The target was an RNA polymerase alpha subunit C-terminal domain-containing protein from Bacteroidota: MQDPEYILQLGLAELTASDLFKNTALAMGFENLGEMLQVKIIEMQNLEGFTFRWLEDYMQVLERYGLLDRV

The starting binder was a nanobody: QVQLVESGGGLVQTGDSLRLSCAASGRTSSLEAMGWFRQAPGKERELVAAIIFGFPGNYYADFAKGRFTISRDNAKNMLYLRMSSLKPEDTAVYYCAAVKNVLGVFFPRYYDYWGQGTQVTVSS

The two are predicted to dock like this:
Amino acid sequence: MQDPEYILQLGLAELTASDLFKNTALAMGFENLGEMLQVKIIEMQNLEGFTFRWLEDYMQVLERYGLLDRV
Amino acid sequence: QVQLVESGGGLVQTGDSLRLSCAASGRTSSLEAMGWFRQAPGKERELVAAIIFGFPGNYYADFAKGRFTISRDNAKNMLYLRMSSLKPEDTAVYYCAAVKNVLGVFFPRYYDYWGQGTQVTVSS
Repeated sequence: MQDPEYILQLGLAELTASDLFKNTALAMGFENLGEMLQVKIIEMQNLEGFTFRWLEDYMQVLERYGLLDRV
Repeated sequence: QVQLVESGGGLVQTGDSLRLSCAASGRTSSLEAMGWFRQAPGKERELVAAIIFGFPGNYYADFAKGRFTISRDNAKNMLYLRMSSLKPEDTAVYYCAAVKNVLGVFFPRYYDYWGQGTQVTVSS
């Protein structure tokens, strides 16, 4: 199991995730998961490119890296 | 701490409409989302629709878009699922569910509270 702090600072392009997730999150201006976790989900709906499909992909990434249980 | 009770299931014909209701009671202020799941025989439980509290829009699975409407009455602590243009493949037990952490909204294992389920059977 990788250190959660390492994963949170890993560049989004380096994650095992869909291209939709990575490309959209980068276009929104995020560099890593740590930055994304600081934004409330309600506030993400206002970002360009937000869809429920993208949100589902984001939460699948959090589950993949074991970050859903930390919140 | 939170109790969920579904009602409104039954036997209907292809093309019919049906409204499911879910009464929530207890410490509902801790909830961040509620949803409807369904489970057909031999299949895994799947998300049908969800309300994330504070969001202006609602989530719908692809099979539900255009046919099902999720809604909430906050004053009565009720969650509804209006189903129209029902098909035999919609036959399932439908569950009301609620979650404290919105990050788990798409995953059944993260839901904290579940109702008993209500059977919907759609005949051809």

The site combined a hydrophobic, largely helical surface, including target Ile41, Phe52, Leu55, Met59 and Leu68, with polar Gln45 and Asn46 and acidic Glu63 and Asp69. The nanobody approached it with its CDR2 and CDR3 loops. Residues are numbered sequentially, not by an antibody scheme. All structures and effects on binding were computed rather than measured. Each variant was compared with its parent, the best design so far.

The first variant, L103H with F107Y in CDR3, was predicted to destabilize the complex. Leu103 had touched target Ile41, Met59, Leu62 and Val71, whereas histidine kept only Val71. Tyr107 gained a hydrogen bond to target Glu63 but lost Gln60. The lost packing may have outweighed the new bond.

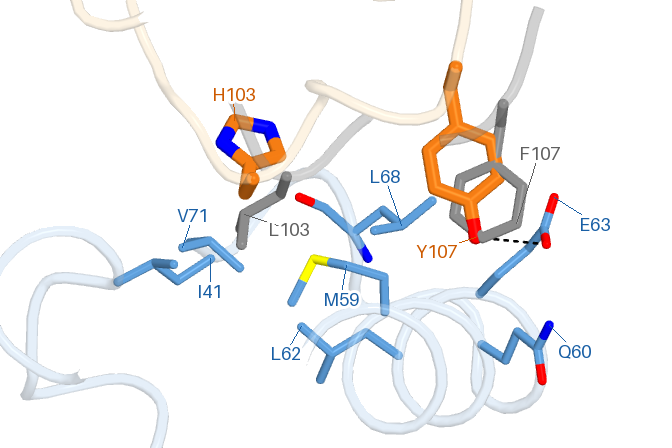
L103H and F107Y are shown near target Ile41, Met59 and Glu63, with old side chains gray, new ones orange and target residues blue. Each close-up shows one of several predicted models, with close polar atoms joined by dashes; the text goes by what most predictions agree on, which may be fewer bonds.

Combining F107H with Y110L was predicted to destabilize the complex greatly. In the parent, Phe107 lay against target Met59, Gln60, Glu63 and Leu68, and Tyr110 also covered Leu68. The variant could not be placed reliably, so its contacts were unknown.

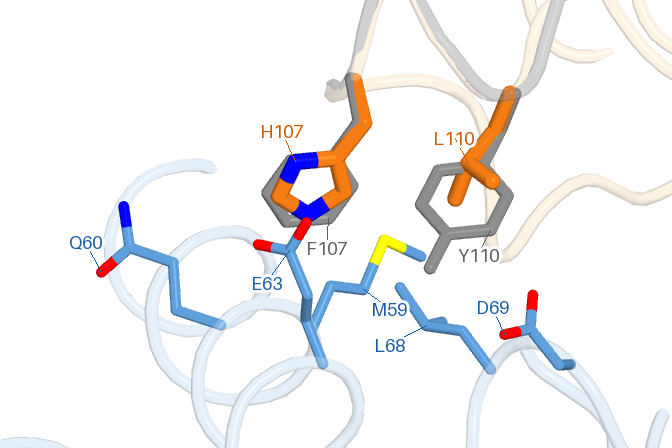
F107H and Y110L are overlaid on the parent's pose near target Met59, Glu63 and Leu68.

L103F with Y110K gave a large predicted stabilization and became the parent. Phe103 gave up target Met59 but reached Leu37 and Tyr58. Lys110 still touched target Leu68 and added a salt bridge to Asp69, which binder Arg109 now also engaged. Broader packing and complementary charge may both have helped.

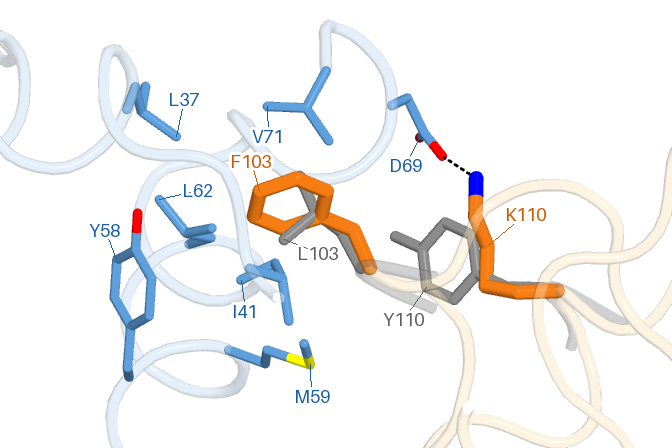
L103F and Y110K are shown with target Leu37, Tyr58 and Asp69.

Next, P56R in CDR2 and F103R were predicted to stabilize the complex, and both were kept. Pro56 had simply rested against target Gln45, whereas arginine hydrogen-bonded to Gln45 and Asn46. Arg103 traded much of the ring's packing for contact with target Met59 and Leu68 and hydrogen bonds to the backbone of Leu68 and Arg70. Arginine's long stem and polar tip plausibly suited this mixed surface.

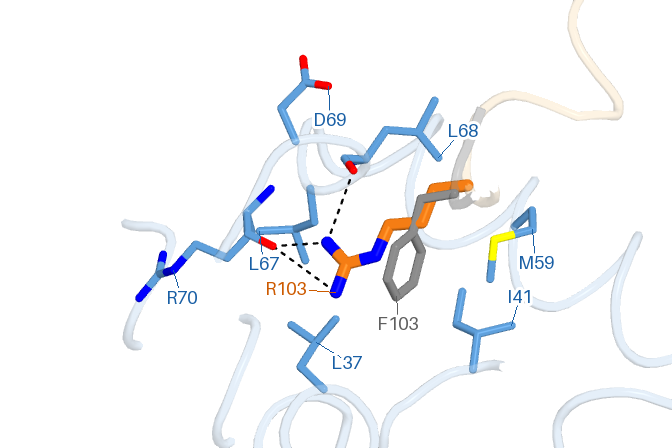
F103R is shown among target Ile41, Met59, Leu68 and Arg70.

The CDR2 pair I52Y and F55L was predicted to be strongly destabilizing. Binder Ile52 had touched target Phe52, while binder Phe55 sat among target Ile41, Ile42, Gln45, Phe50, Phe52 and Leu55. Leucine may have filled that space poorly, but no dependable structure emerged to show it.

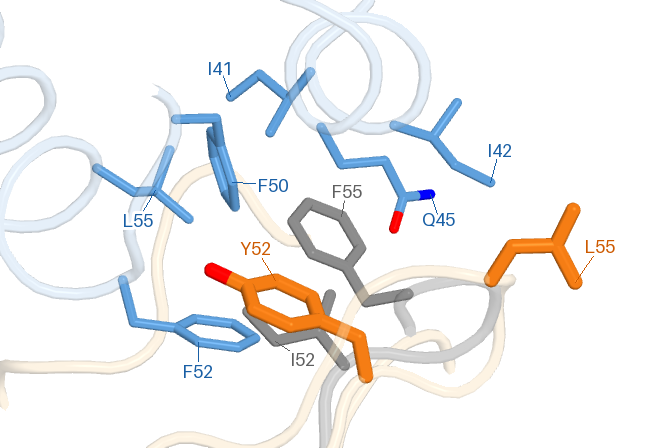
I52Y and F55L are overlaid on the parent's pose near target Ile41, Phe50 and Phe52.

I52L with F107L left predicted stability about the same, and the parent was retained. Leu52 preserved the contact with target Phe52. Leu107 only grazed target Glu63 and Leu68, while binder Arg103 gained a salt bridge to Asp69. The ring at 107 thus appeared dispensable in this setting.

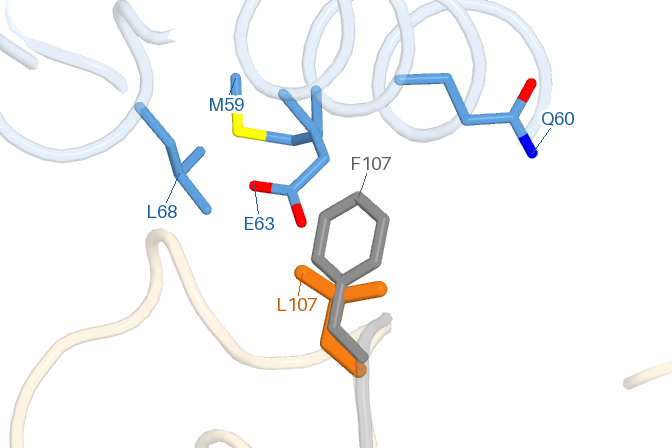
F107L is shown beside target Met59, Gln60, Glu63 and Leu68.

R56T with R103S also made little difference to predicted stability and was not adopted. Thr56 kept only its backbone hydrogen bond to target Gln45. Ser103 touched target Leu68 and Val71 without arginine's hydrogen bonds, suggesting that neither arginine side chain was essential.

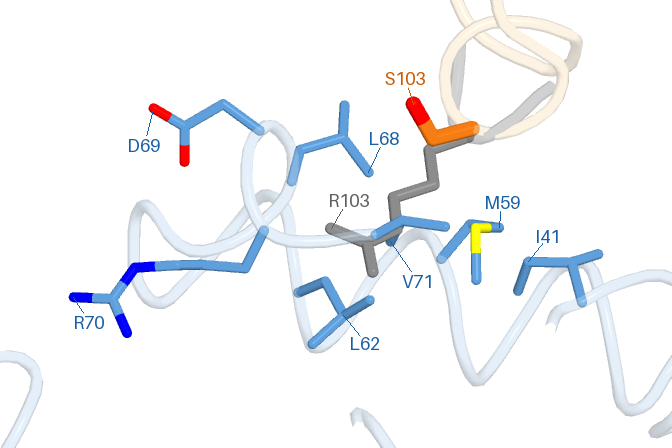
R103S is shown near target Leu68, Arg70 and Val71.

G57K with K110R was predicted to stabilize the complex, giving a new parent. Lys57, like glycine, hardly reached target Phe52. Arg110 kept the salt bridge to target Asp69 and packed against Leu68, which lysine no longer did in the parent. Binder Asn101 also gained a hydrogen bond to that leucine's backbone. A closer fit to this target loop was a plausible cause, although the mutations were not tested separately.

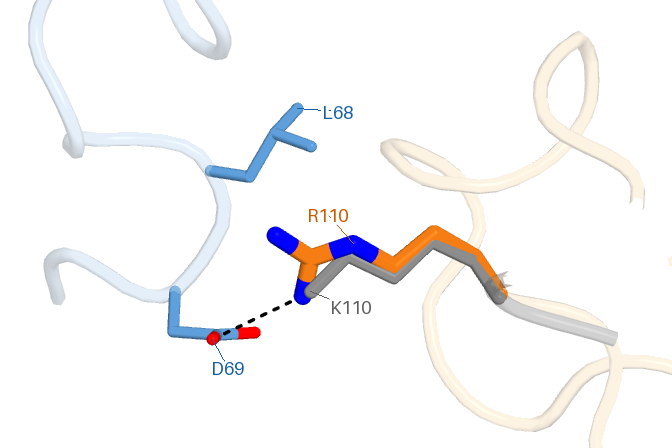
K110R is shown with target Leu68 and Asp69.

For F55S with F107E, a large destabilization was predicted. No trustworthy binding arrangement was found. Both phenylalanines had covered hydrophobic target residues, including Ile41 and Met59 respectively, which a small hydroxyl group and a carboxylate would probably serve poorly. Glutamate might also have been repelled by target Glu63.

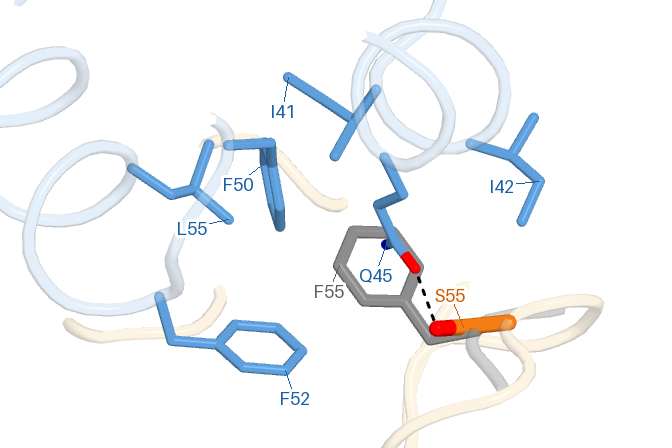
F55S is shown with target Ile41, Ile42, Phe50 and Phe52.

Y59F with F106W was predicted to destabilize the complex severely. Binder Tyr59 had leaned on target Phe52, and binder Phe106 on target Leu55, Glu56 and Met59. The variant's placement was uncertain, so contacts could not show whether the missing hydroxyl or the larger ring was responsible.

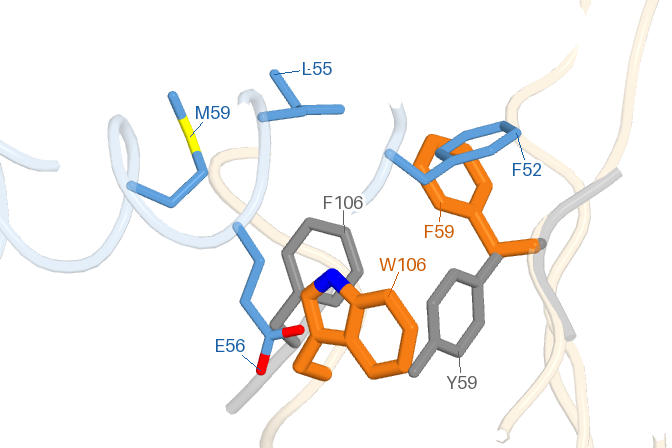
Y59F and F106W are overlaid on the parent's pose near target Phe52, Leu55, Glu56 and Met59.

Introducing F55V and Y59N caused a large predicted destabilization. Val55 retained only target Gln45 and Phe52, losing Ile41, Ile42, Phe50 and Leu55. Asn59 still touched target Phe52, but the nanobody shifted and lost hydrogen bonds from both loops. This suggested that binder Phe55 helped to position the whole interface.

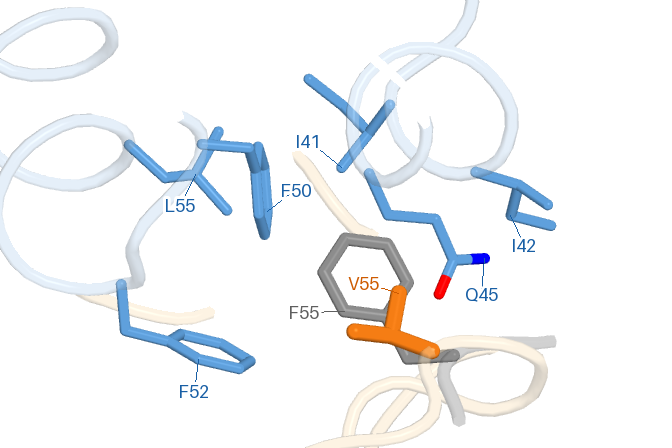
F55V is shown among target Ile41, Gln45, Phe50 and Phe52.

R56S with F107Y was predicted to destabilize the complex markedly. Ser56 kept only the backbone hydrogen bond to target Gln45. Tyr107 again bonded to target Glu63 and lost Gln60, while binder Asn101 and Arg103 lost their bonds to the backbone of target Leu68. Tyrosine had now appeared at 107 in two unfavorable variants, hinting that its hydroxyl was poorly accommodated.

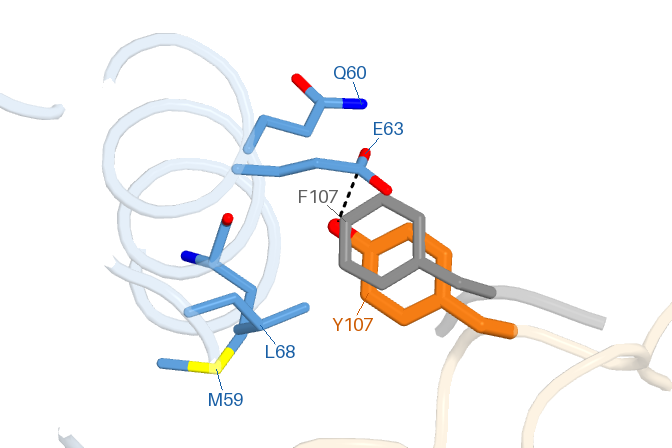
F107Y is shown beside target Met59, Gln60, Glu63 and Leu68.

With R56T and N58P, predicted stability was essentially unchanged, and the parent stayed. Thr56 again held target Gln45 through its backbone alone, and Pro58, like asparagine, merely brushed target Phe52. Serine at 56 had made the same bond as threonine, so this contact did not explain their different outcomes.

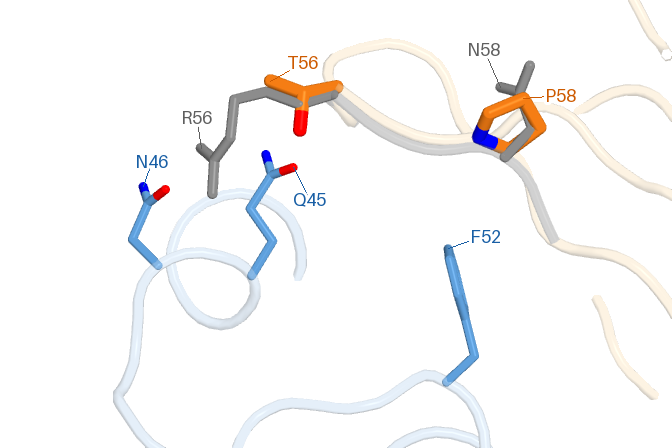
R56T and N58P are shown with target Gln45, Asn46 and Phe52.

The adjacent mutations F55R and R56Y were predicted to be highly destabilizing. They replaced the ring lying against target Ile41 and Phe50 and the arginine bonded to Gln45 and Asn46. No reliable pose resulted, but a charge in that hydrophobic patch would probably be costly.

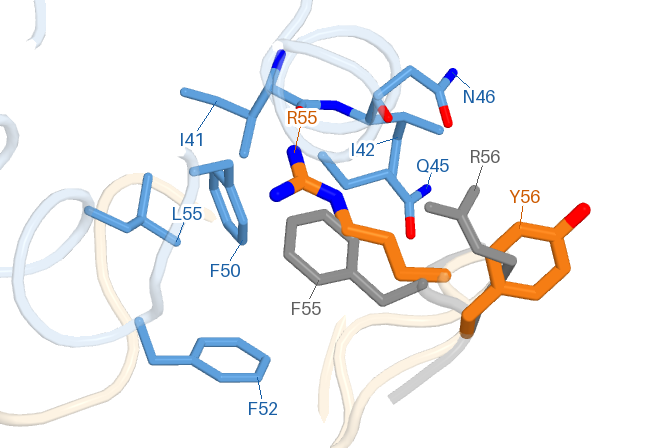
F55R and R56Y are overlaid on the parent's pose near target Ile41, Gln45, Asn46 and Phe50.

F55I with F107M likewise produced a large predicted destabilization. The rings facing target Phe50 and Met59 were gone, and the new contacts could not be assigned with confidence. Since both replacements were nonpolar, shape probably mattered as well as hydrophobicity.

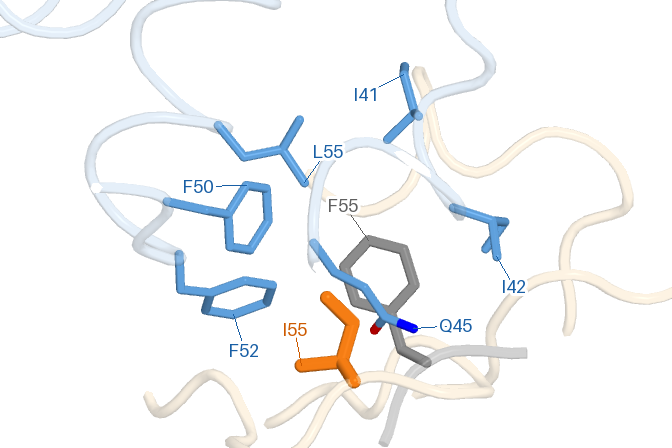
F55I is shown with target Ile41, Ile42, Phe50 and Leu55.

F53I with R103L was predicted to destabilize the complex. Binder position 53 scarcely met target Ile42 before or after. Leu103 packed against target Ile41, Leu68 and Val71 but lost Met59 and arginine's bonds to the target backbone. Serine had been tolerated without those interactions, so their loss was an incomplete explanation.

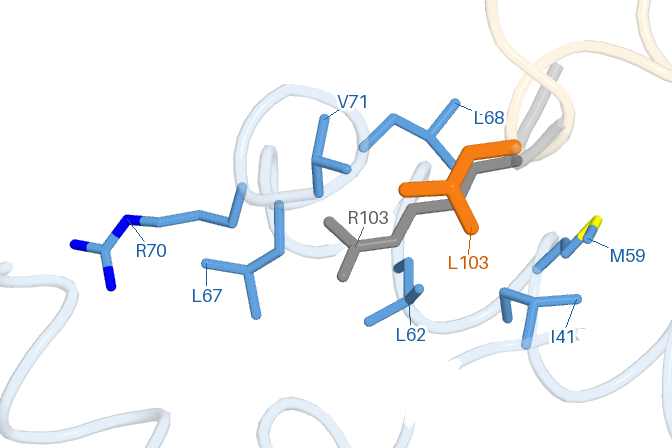
R103L is shown among target Ile41, Leu68, Arg70 and Val71.

Pairing R56G with R103L was predicted to destabilize the complex greatly. Gly56 retained just its backbone bond to target Gln45, and Leu103 touched target Ile41, Leu62 and Leu68 without hydrogen bonding. Glycine may have loosened CDR2, although the contacts alone did not explain the size of the effect.

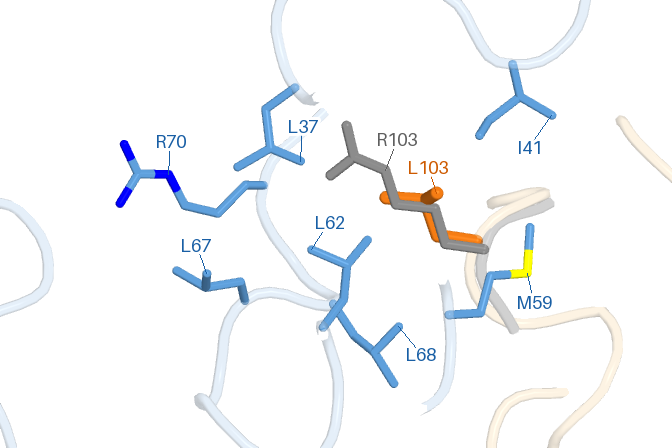
R103L is shown near target Ile41, Leu62 and Leu68.

The best design carried P56R, G57K, L103R and Y110R and was predicted, with a confidently modelled interface, to form a much more stable complex than the starting nanobody: QVQLVESGGGLVQTGDSLRLSCAASGRTSSLEAMGWFRQAPGKERELVAAIIFGFRKNYYADFAKGRFTISRDNAKNMLYLRMSSLKPEDTAVYYCAAVKNVRGVFFPRRYDYWGQGTQVTVSS

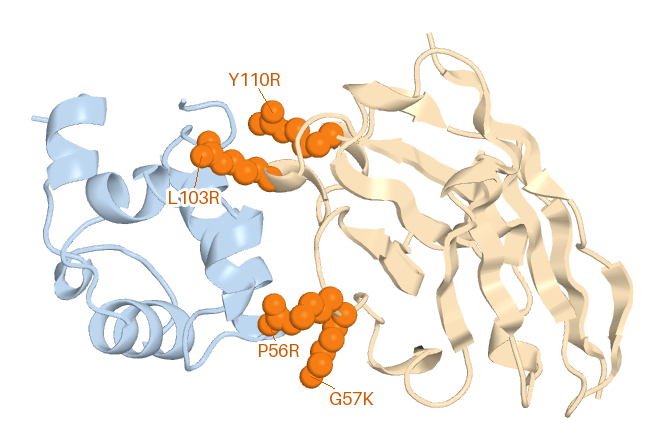
The final complex is shown with the target pale blue, the binder pale orange and the mutated side chains as orange spheres.

The predictions favored an aromatic core with polar and positively charged surroundings. Binder Phe55 covered the hydrophobic patch around target Ile41, Phe50 and Phe52, and every variant replacing it fared much worse, although each carried a second mutation. Binder Tyr59 rested on target Phe52, while Phe106 and Phe107 covered the helix bearing target Met59. Among the replacements at 107, only leucine appeared in a tolerated variant.

At the acidic edge, the predictions favored basic side chains, with binder Arg109 facing target Glu63 and binder Arg110 facing Asp69. Arginines at binder positions 56 and 103 supplied hydrogen bonds, though threonine and serine, respectively, did about as well together. The changes to avoid, as judged from paired mutations, were smaller or charged residues at 55, polar or acidic residues at 107, glycine or serine at 56, a return to leucine at 103, and Y59F combined with F106W.